# Designing a nanobody against a PilZ domain-containing protein

The target is a PilZ domain-containing protein from unclassified Elusimicrobiota.

Target sequence, possibly one domain of the protein: MSERLYDSYERKYKRASTAILLDMAPVDSLTRKSRGCIVDLSLGGMAVESETDYKMDREILLSINLPIRITGKIVRKEWNTQENLYNYGIEYTKISFFDKLRLKKYVKTLIKLLTGARS

Starting nanobody, numbered sequentially rather than by an antibody scheme: EVQLVESGGGLVQAGGSLRLSCAASGFTSRIGLMTWYRQAPGKEREWVAAIFGDITSTYADSVKGRFTISRDNSKNTVYLQMNSLKPEDTAVYYCNVIRFRFGGPPQDYWGQGTQVTVSS

Predicted starting complex, target first:
Amino acid sequence: MSERLYDSYERKYKRASTAILLDMAPVDSLTRKSRGCIVDLSLGGMAVESETDYKMDREILLSINLPIRITGKIVRKEWNTQENLYNYGIEYTKISFFDKLRLKKYVKTLIKLLTGARS
Amino acid sequence: EVQLVESGGGLVQAGGSLRLSCAASGFTSRIGLMTWYRQAPGKEREWVAAIFGDITSTYADSVKGRFTISRDNSKNTVYLQMNSLKPEDTAVYYCNVIRFRFGGPPQDYWGQGTQVTVSS
């Protein structure tokens, strides 16, 4: 009984954690790849946590677990001493209309996974 | 210290409206997923509505068309506008926040709840 519930909860959490992982690379230095976590989203940008130090105004290629490619510019940078992570605000500089629609669908799926709102 | 404080509950006649608020404080970054749940006496807690950023919102079938979730990012506050209220909507309404973070599991926070009572 408890094993079955535990497995379902862990599976959902692992899928949600993977879904918010972000691959990042400066557009002018693709060998400097890094990982981040999407902590908030809007139609114009995102908020990201990362261990990697990026300069303000740097343009970053952003990838998630979907066939979407987004380029954005770092417009806010803060160091969080409690968590030893950078908090970035990123404004999109290149995102297609269809990629915006895919992002909306992606977020709906994430909400369903985390809240248990499934059919 | 992270806190979620719900407000706006009360007693209302069927067909009436209420607006719930959930104010989030103590977060060092933006909060991502904000959700309303409710629990009626003797029933399990059920999901009502959720919003992620300002991109999308979703609703339980029982409240679609009557309830609207919205968010004010400048105040870290989420709202639930409840219209055409029915006695079946009577419950304690809880605010939930899931904060995503790098290098660890999402953090899960709950408020203490606000009572909504709909009389016939």
């Amino acid at each position: 009984m408890s094993e079955r519930l535990y497995d379902s909860y862990e599976r959902k959490y692992k899928r949600a954690s993977t879904a918010i992982l972000l691959d990042m690379a400066p557009v002018d230095s693709l060998t400097r790849k890094s990982r981040g976590c999407i902590v908030d989203l809007s139609l114009g940008g995102m908020a990201v946590e990362s261990e990697t130090d990026y300069k303000m105004d740097r343009e970053i290629l952003l990838s998630i677990n979907l066939p979407i490619r987004i380029t954005g510019k770092i417009v806010r940078k803060e160091w969080n001493t409690q968590e030893n992570l950078y908090n970035y605000g990123i404004e999109y500089t290149k995102i297609s209309f269809f990629d915006k629609l895919r992002l909306k669908k992606y977020v709906k799926t994430l909400i369903k996974l985390l809240t248990g709102a499934r059919s | 210290e992270v806190q979620l404080v719900e407000s706006g509950g009360g007693l209302v006649q069927a067909g009436g409206s209420l607006r719930l608020s959930c104010a989030a404080s103590g977060f060092t970054s933006r909060i991502g997923l904000m959700t309303w749940y409710r629990q009626a006496p003797g029933k399990e807690r059920e999901w009502v509505a959720a919003i992620f950023g300002d991109i999308t919102s979703t609703y339980a079938d029982s409240v679609k068309g009557r309830f609207t979730i919205s968010r004010d990012n400048s105040k870290n506050t989420v709202y639930l506008q409840m219209n055409s209220l029915k006695p079946e909507d009577t419950a304690v309404y809880y605010c939930n926040v899931i904060r995503f973070r790098f290098g660890g599991p999402p953090q899960d926070y709950w408020g203490q709840g606000t009572q909504v009572t709909v009389s016939s």

Every structure and outcome here is a computer prediction of the interface, and none is a laboratory measurement.

## 1. F52L and F102R

What happens when the binder receives F52L in CDR2 and F102R in CDR3?

Result: The modelled interaction gets weaker. Leu52 keeps the phenylalanine's contacts with target Val107 and Ile111 but misses Leu41, and binder Asp54 loses its backbone hydrogen bond to Leu41. Arg102 forms a salt bridge with target Glu51, yet gives up a backbone hydrogen bond to Glu49 and most of the old packing. The new charge pair apparently cannot cover these losses, though either replacement could be responsible.

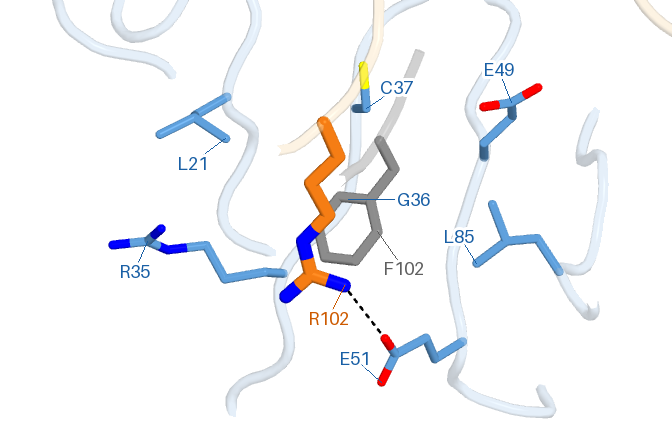
F102R near target Cys37, Glu49 and Glu51, with the old side chain gray, the new one orange and target residues blue, as in all the close-ups. In every panel, a dashed line is a polar contact in that particular model; the description keeps to bonds found in a majority of the models.

## 2. A50V and R101G

How does the starting design respond to A50V in CDR2 with R101G in CDR3?

Result: This variant comes out behind in the prediction. Val50 packs against target Ile111, which alanine only grazed, while position 101 stays marginal to Cys37 and Glu49. Binder Asp108 gains a salt bridge to target Arg118, but binder Trp47, Thr58 and Phe102 each lose some packing. Added bulk or a floppier loop may shift the fit.

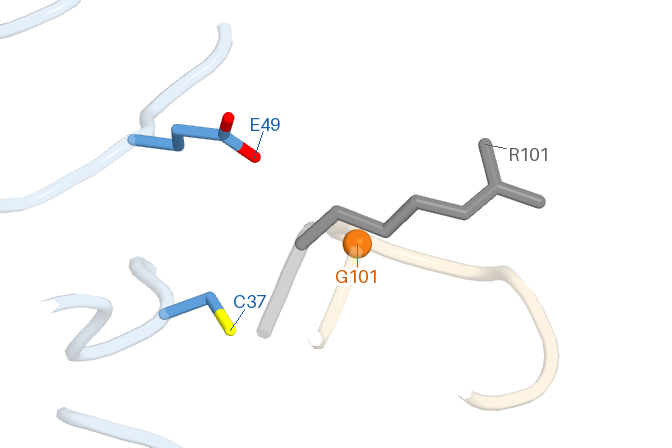
R101G beside target Cys37 and Glu49.

## 3. I55R and R99T

What follows from pairing I55R in CDR2 with R99T in CDR3?

Result: The modelled interface deteriorates sharply, and the binder cannot be placed reliably. Ile55 had rested against target Leu41, Ser42, Leu43, Leu103, Lys104 and Val107, a largely nonpolar spot that may suit arginine poorly. Threonine also cannot reproduce Arg99's salt bridges to target Glu49 and Glu83. Either change could explain the drop.

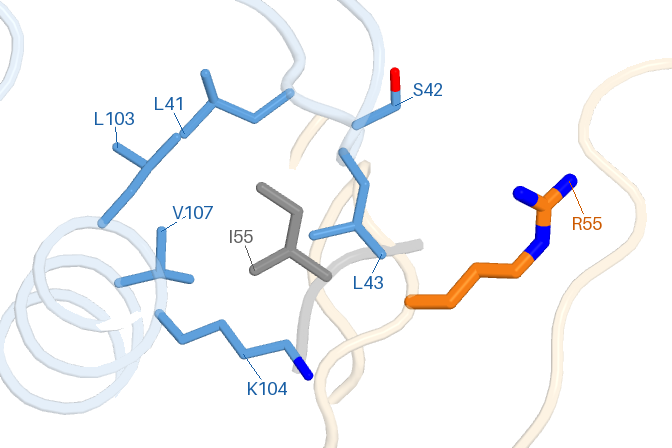
I55R, overlaid on the earlier pose, near target Leu43, Lys104 and Val107.

## 4. R30Y and F52T

Do R30Y in CDR1 and F52T in CDR2 alter the outcome?

Result: The modelled interaction gets weaker. Tyr30 lies against target Ala47 and Arg76, abandoning the arginine's salt bridge to Asp40. The small Thr52 retains only Ile111 of its target partners. Backbone hydrogen bonds from binder Gly32 to target Val39 and from binder Asp54 to target Leu41 also vanish, so both loops seem less well seated.

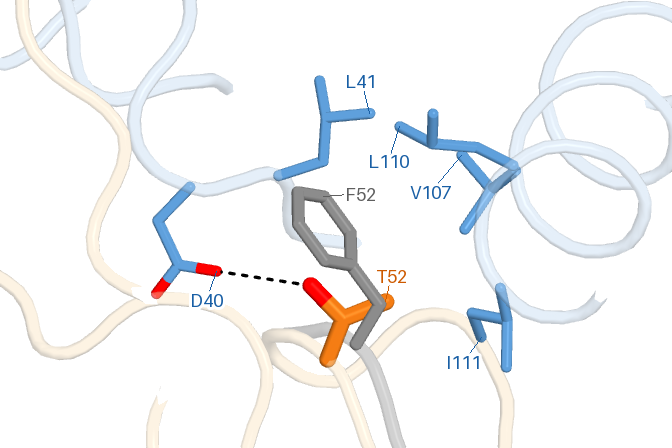
F52T facing target Leu41, Val107 and Ile111.

## 5. I55D

What does I55D do by itself in CDR2?

Result: The modelled interface improves, and this variant becomes the best design so far. Asp55 gives up much of isoleucine's nonpolar packing, stays against target Ser42 and Leu43, and hydrogen bonds to the Leu43 backbone. A short carboxylate is a good acceptor for an exposed backbone NH, which may explain the gain.

Elsewhere, binder Tyr37 bonds to the backbone of target Thr115 and binder Arg30 reaches target Ala47. The variant prevails even though binder Gly32 and Asp54 lose their backbone bonds.

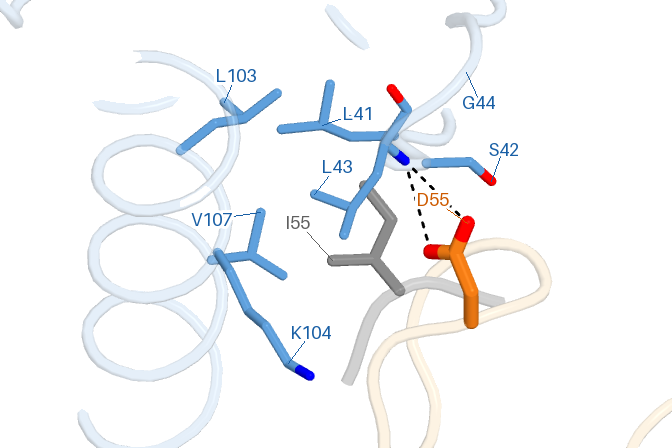
I55D next to target Ser42, Leu43 and Gly44.

## 6. S29H and I31E

With Asp55 in place, how do the CDR1 replacements S29H and I31E fare?

Result: They come out far behind in the prediction, with no dependable binding arrangement. Binder Ser29 had only brushed target Glu49 and Asn87, and binder Ile31 was similarly peripheral to Asp40, so lost contacts explain little. Glu31 might repel Asp40, or either replacement might reshape the loop.

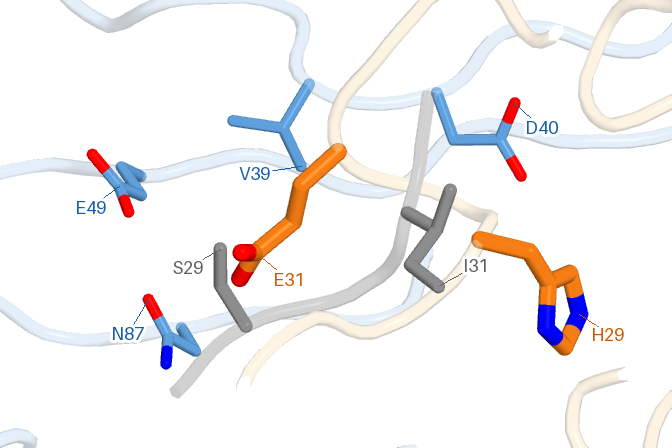
S29H and I31E, overlaid on the earlier pose, near target Asp40, Glu49 and Asn87.

## 7. G103R

What is the effect of G103R in CDR3?

Result: The modelled interaction is essentially unchanged, and Gly103 stays. Glycine had no consistent partner, whereas Arg103 packs on target Glu51 and Leu85, forms a salt bridge with Glu51 and bonds to the backbones of Glu83 and Asn84. The cost of ordering and desolvating a long, charged side chain may cancel these additions.

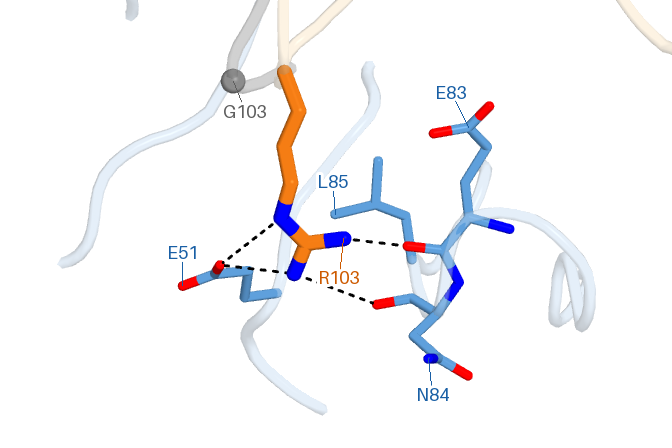
G103R with target Glu51, Glu83, Asn84 and Leu85.

## 8. F52M and F102L

How does the binder do with F52M in CDR2 and F102L in CDR3?

Result: The modelled interaction gets stronger, and both replacements join Asp55 in the best design so far. Flexible Met52 loses contact with target Asp40 but holds the nonpolar Leu41, Val107, Leu110 and Ile111. Leu102 trades target Arg35 and Glu51 for Ser50, while keeping Gly36, Cys37, Leu85 and the backbone bond to Glu49. Binder Gly32 regains its bond to target Val39.

Neither site seems to need an aromatic ring, although the two contributions cannot be separated.

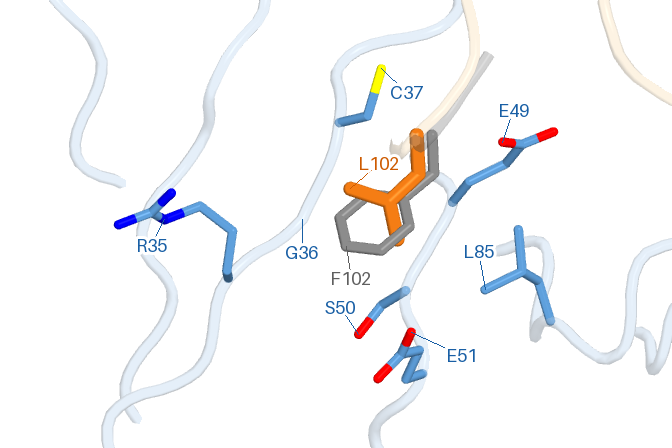
F102L against target Gly36, Cys37, Glu49, Ser50 and Leu85.

## 9. R99P

What happens with R99P alone in CDR3?

Result: The modelled interface deteriorates severely, leaving the binder's position uncertain. Arg99 had paired with target Glu49 and Glu83. Proline removes the charge and constrains the backbone. Since the variant containing Thr99 also fell far behind, the salt bridges probably matter, though loop distortion may contribute here.

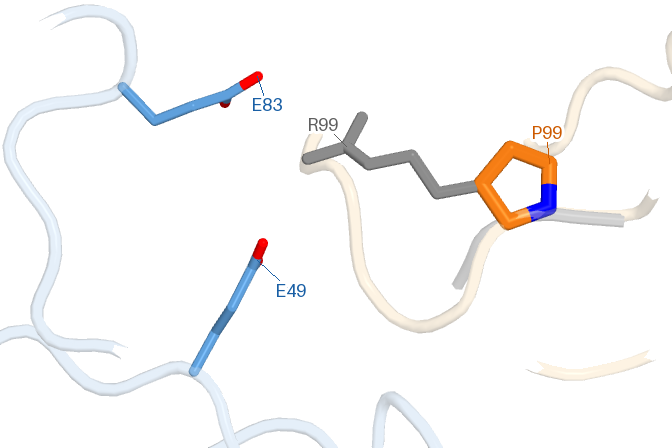
R99P, overlaid on the earlier pose, near target Glu49 and Glu83.

## 10. G32L and L33Y

How does CDR1 respond to G32L together with L33Y?

Result: The variant comes out far behind, and the prediction settles on no trustworthy complex. Binder Gly32 had bonded backbone to backbone with target Val39, an approach that may leave no room for a side chain. Binder Leu33 had packed on the helix residues Ile111 and Leu114 of the target, where a larger, more polar tyrosine may fit badly.

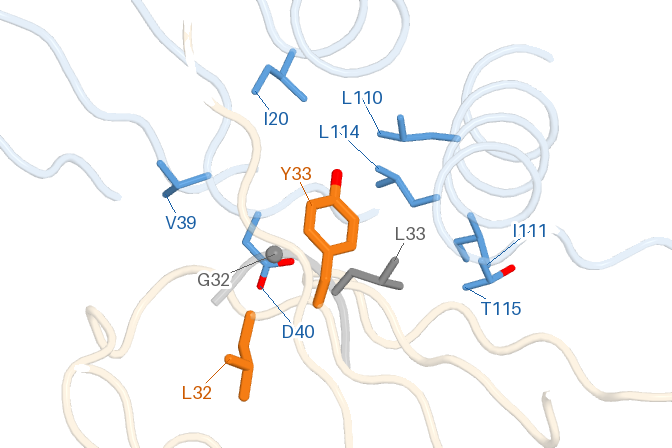
G32L and L33Y, overlaid on the earlier pose, near target Val39, Ile111 and Leu114.

## 11. T28R and R30S

What comes of T28R and R30S, both in CDR1?

Result: The modelled interaction gets much weaker. Thr28's hydrogen bonds to target Asn80 and Asn87 give way to Arg28's glancing contacts around Trp79. Ser30 still touches target Asp40 but cannot form a salt bridge. Binder Gly32 loses its backbone bond, and binder Trp47 and Ile98 lose packing. New contacts, including bonds from binder Asn96 and Asp108 to target Arg118, apparently cannot offset a loosened CDR1.

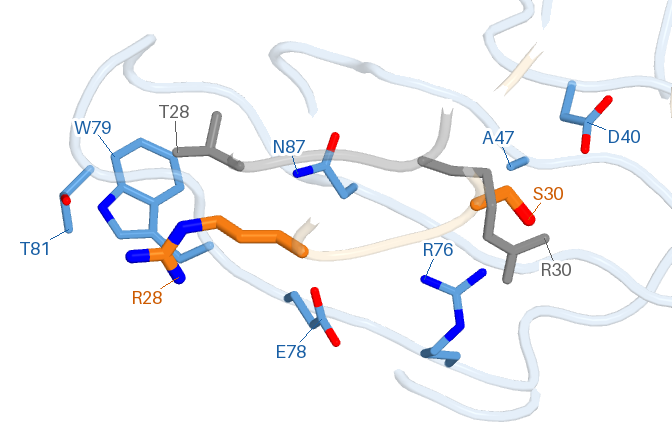
T28R and R30S among target Asp40, Arg76, Trp79 and Asn87.

## 12. R30E

What does reversing a CDR1 charge with R30E do?

Result: The modelled interface deteriorates. Binder Arg30 had paired with target Asp40 while sitting near the like charge of Arg76. Glu30 swaps these relationships, pairing with Arg76 and lying close to Asp40. The bond from binder Gly32 to target Val39 and the bridge from binder Arg99 to target Glu83 also go. Asp40 appears to be the more valuable partner.

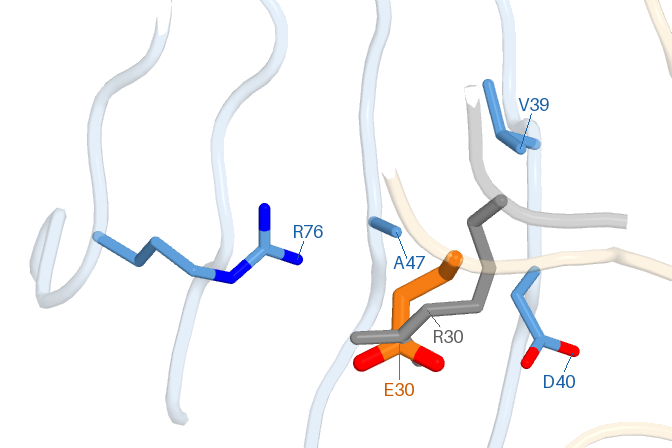
R30E between target Asp40 and Arg76.

## 13. M52F and F100I

How do M52F in CDR2 and F100I in CDR3 fare together?

Result: They fall far behind in the prediction, with no credible placement of the binder. Phenylalanine at binder position 52, over target Leu41 and the Val107 helix, was tolerated earlier, which points suspicion at F100I without isolating it. Binder Phe100 had spanned target Ile20, Val39 and Leu114, and the shorter, branched isoleucine may not fill that hydrophobic space.

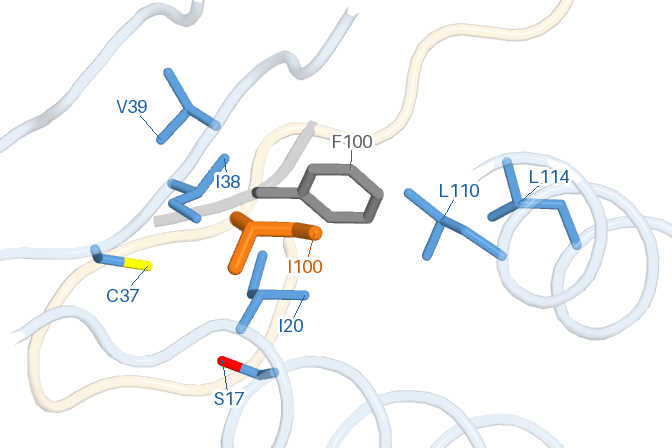
F100I near target Ile20, Val39 and Leu114.

## 14. L33H and Y59H

What follows from L33H in CDR1 with Y59H in CDR2?

Result: The modelled interface deteriorates greatly, and no convincing arrangement emerges. Binder Tyr59 had no persistent contact with the target, whereas binder Leu33 lay on target Ile111 and Leu114. A polar histidine against that greasy surface is the likelier cause, though an indirect effect of His59 remains possible.

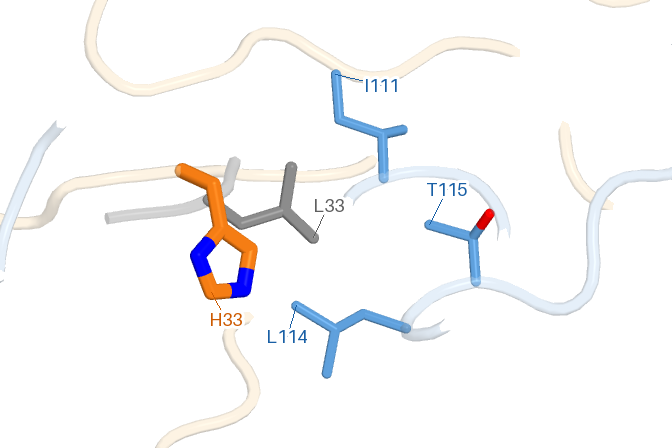
L33H, overlaid on the earlier pose, near target Ile111, Leu114 and Thr115.

## 15. Y59T

What does Y59T do on its own in CDR2?

Result: The modelled interaction holds about level, and Tyr59 is retained. Neither side chain makes lasting contact with the target. This tolerance supports the inference that position 33 caused the previous drop, although threonine is not histidine.

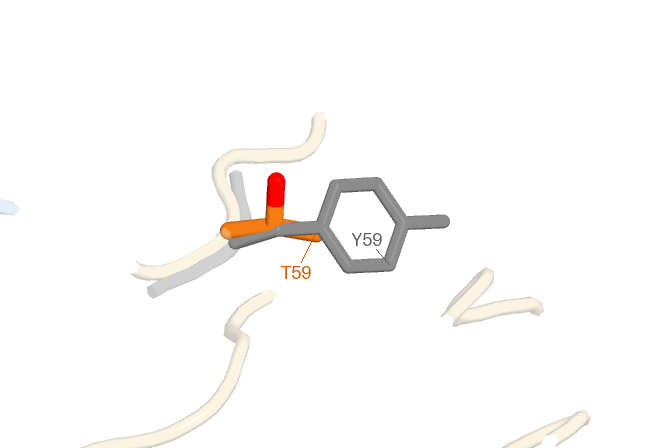
Y59T, with no target residue close enough to be drawn.

## 16. P106W

What is the effect of P106W in CDR3?

Result: The variant comes out behind in the prediction. Proline packed only on target Tyr13, while Trp106 also reaches Tyr9, Ala16, Ser17, Ile20 and Leu114. Binder Arg101 even gains a salt bridge to target Glu83. These contacts do not explain the decline; perhaps proline's rigidity helps shape the loop.

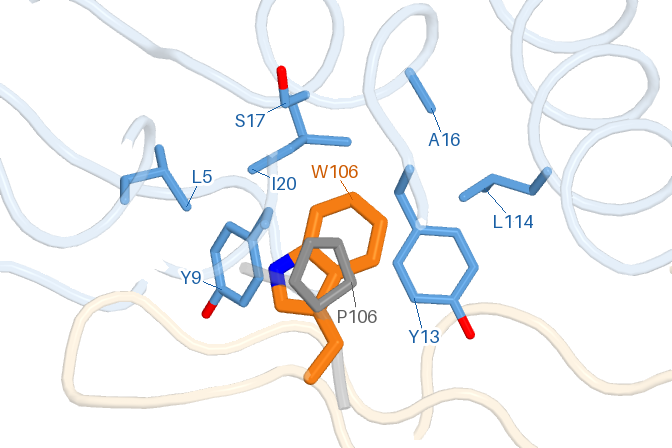
P106W beside target Tyr9, Tyr13, Ile20 and Leu114.

## 17. R30F

How does the binder respond to R30F in CDR1?

Result: The modelled interaction gets far weaker, and the binder's placement becomes unreliable. Phenylalanine cannot make the salt bridge to target Asp40 and puts a nonpolar ring near both Asp40 and Arg76. Variants with tyrosine, serine or glutamate here also lost ground, consistent with a need for arginine's charge and reach.

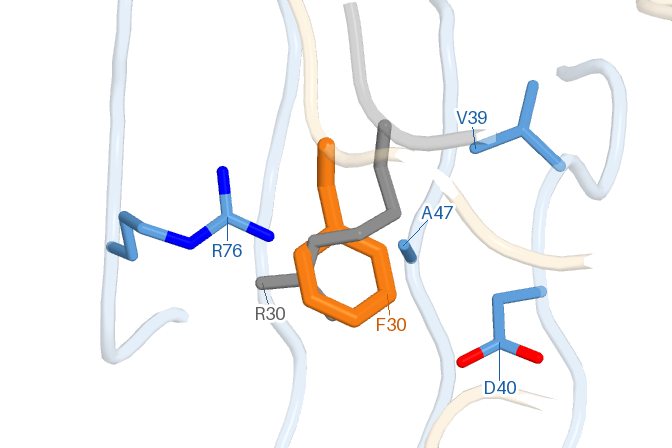
R30F, close to target Asp40, Ala47 and Arg76.

## 18. T56I and T58L

What happens when CDR2 receives T56I and T58L?

Result: The modelled interface improves, and both replacements are kept. Ile56 retains target Val107 and exchanges Lys108 for Ser42 and Leu43. Leu58 keeps target Lys108 and extends to Ile111 and Lys112, while binder Met52 lets go of Leu110 and Ile111. Nonpolar side chains plausibly cover this helix, including the lysines' hydrocarbon stems, better than threonines do. Their individual shares are unknown.

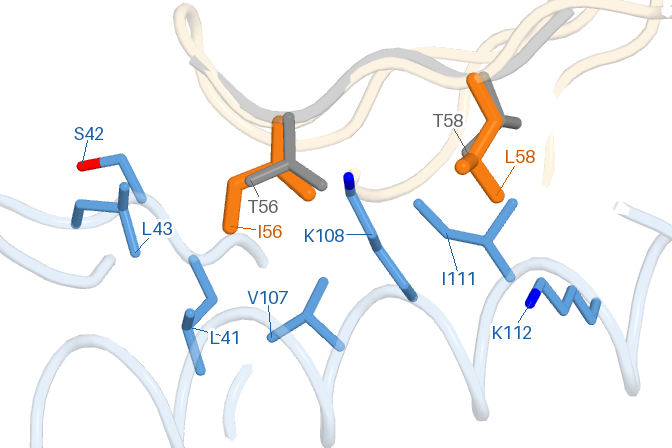
T56I and T58L along target Leu43, Val107, Lys108, Ile111 and Lys112.

## The final design

The best design overall carries F52M, I55D, T56I, T58L and F102L. It comes out far ahead of the starting nanobody in the prediction, with a confidently modelled interface.

Final sequence: EVQLVESGGGLVQAGGSLRLSCAASGFTSRIGLMTWYRQAPGKEREWVAAIMGDDISLYADSVKGRFTISRDNSKNTVYLQMNSLKPEDTAVYYCNVIRFRLGGPPQDYWGQGTQVTVSS

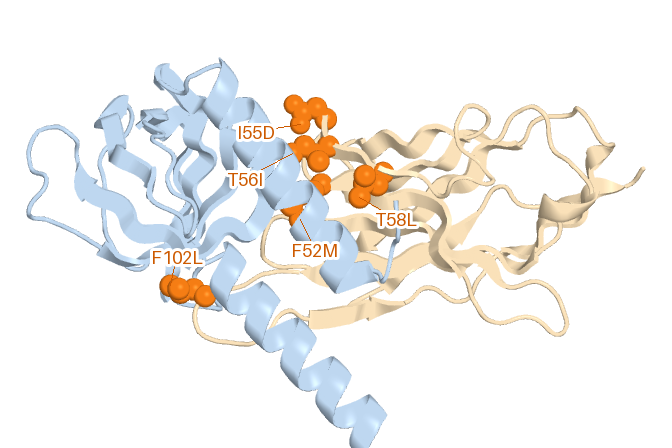
The whole final complex, with the target pale blue, the binder pale orange and side chains that differ from the start as orange spheres.

## What this target wants from a binder

The predictions favor nonpolar coverage of the target helix running from Val107 to Leu114. The binder supplies it with Leu33, Met52, Ile56, Leu58 and Ile98, while Phe100 links that helix to target Ile20 and Val39. Binder Leu102 packs near target Cys37 and Leu85, and framework Trp47 rests on target Thr115 and Ala117. Several of these were changed only in pairs, or never, so their individual importance is inferred.

They also favor positive charge opposite the target's acids: binder Arg30, alongside framework Arg71, for Asp40, and binder Arg99 for Glu49 and Glu83. Short side chains suit the close polar approaches, with binder Asp55 at the target's Leu43 backbone, Gly32 at Val39 and Thr28 at Asn80.

The predictions argue against replacing Arg30, Arg99 or Pro106 and, less certainly, against enlarging Gly32, putting a polar ring at 33 or shrinking Phe100. Extra contacts alone are a poor guide, since Arg103 and Trp106 both add them without improving the modelled interaction.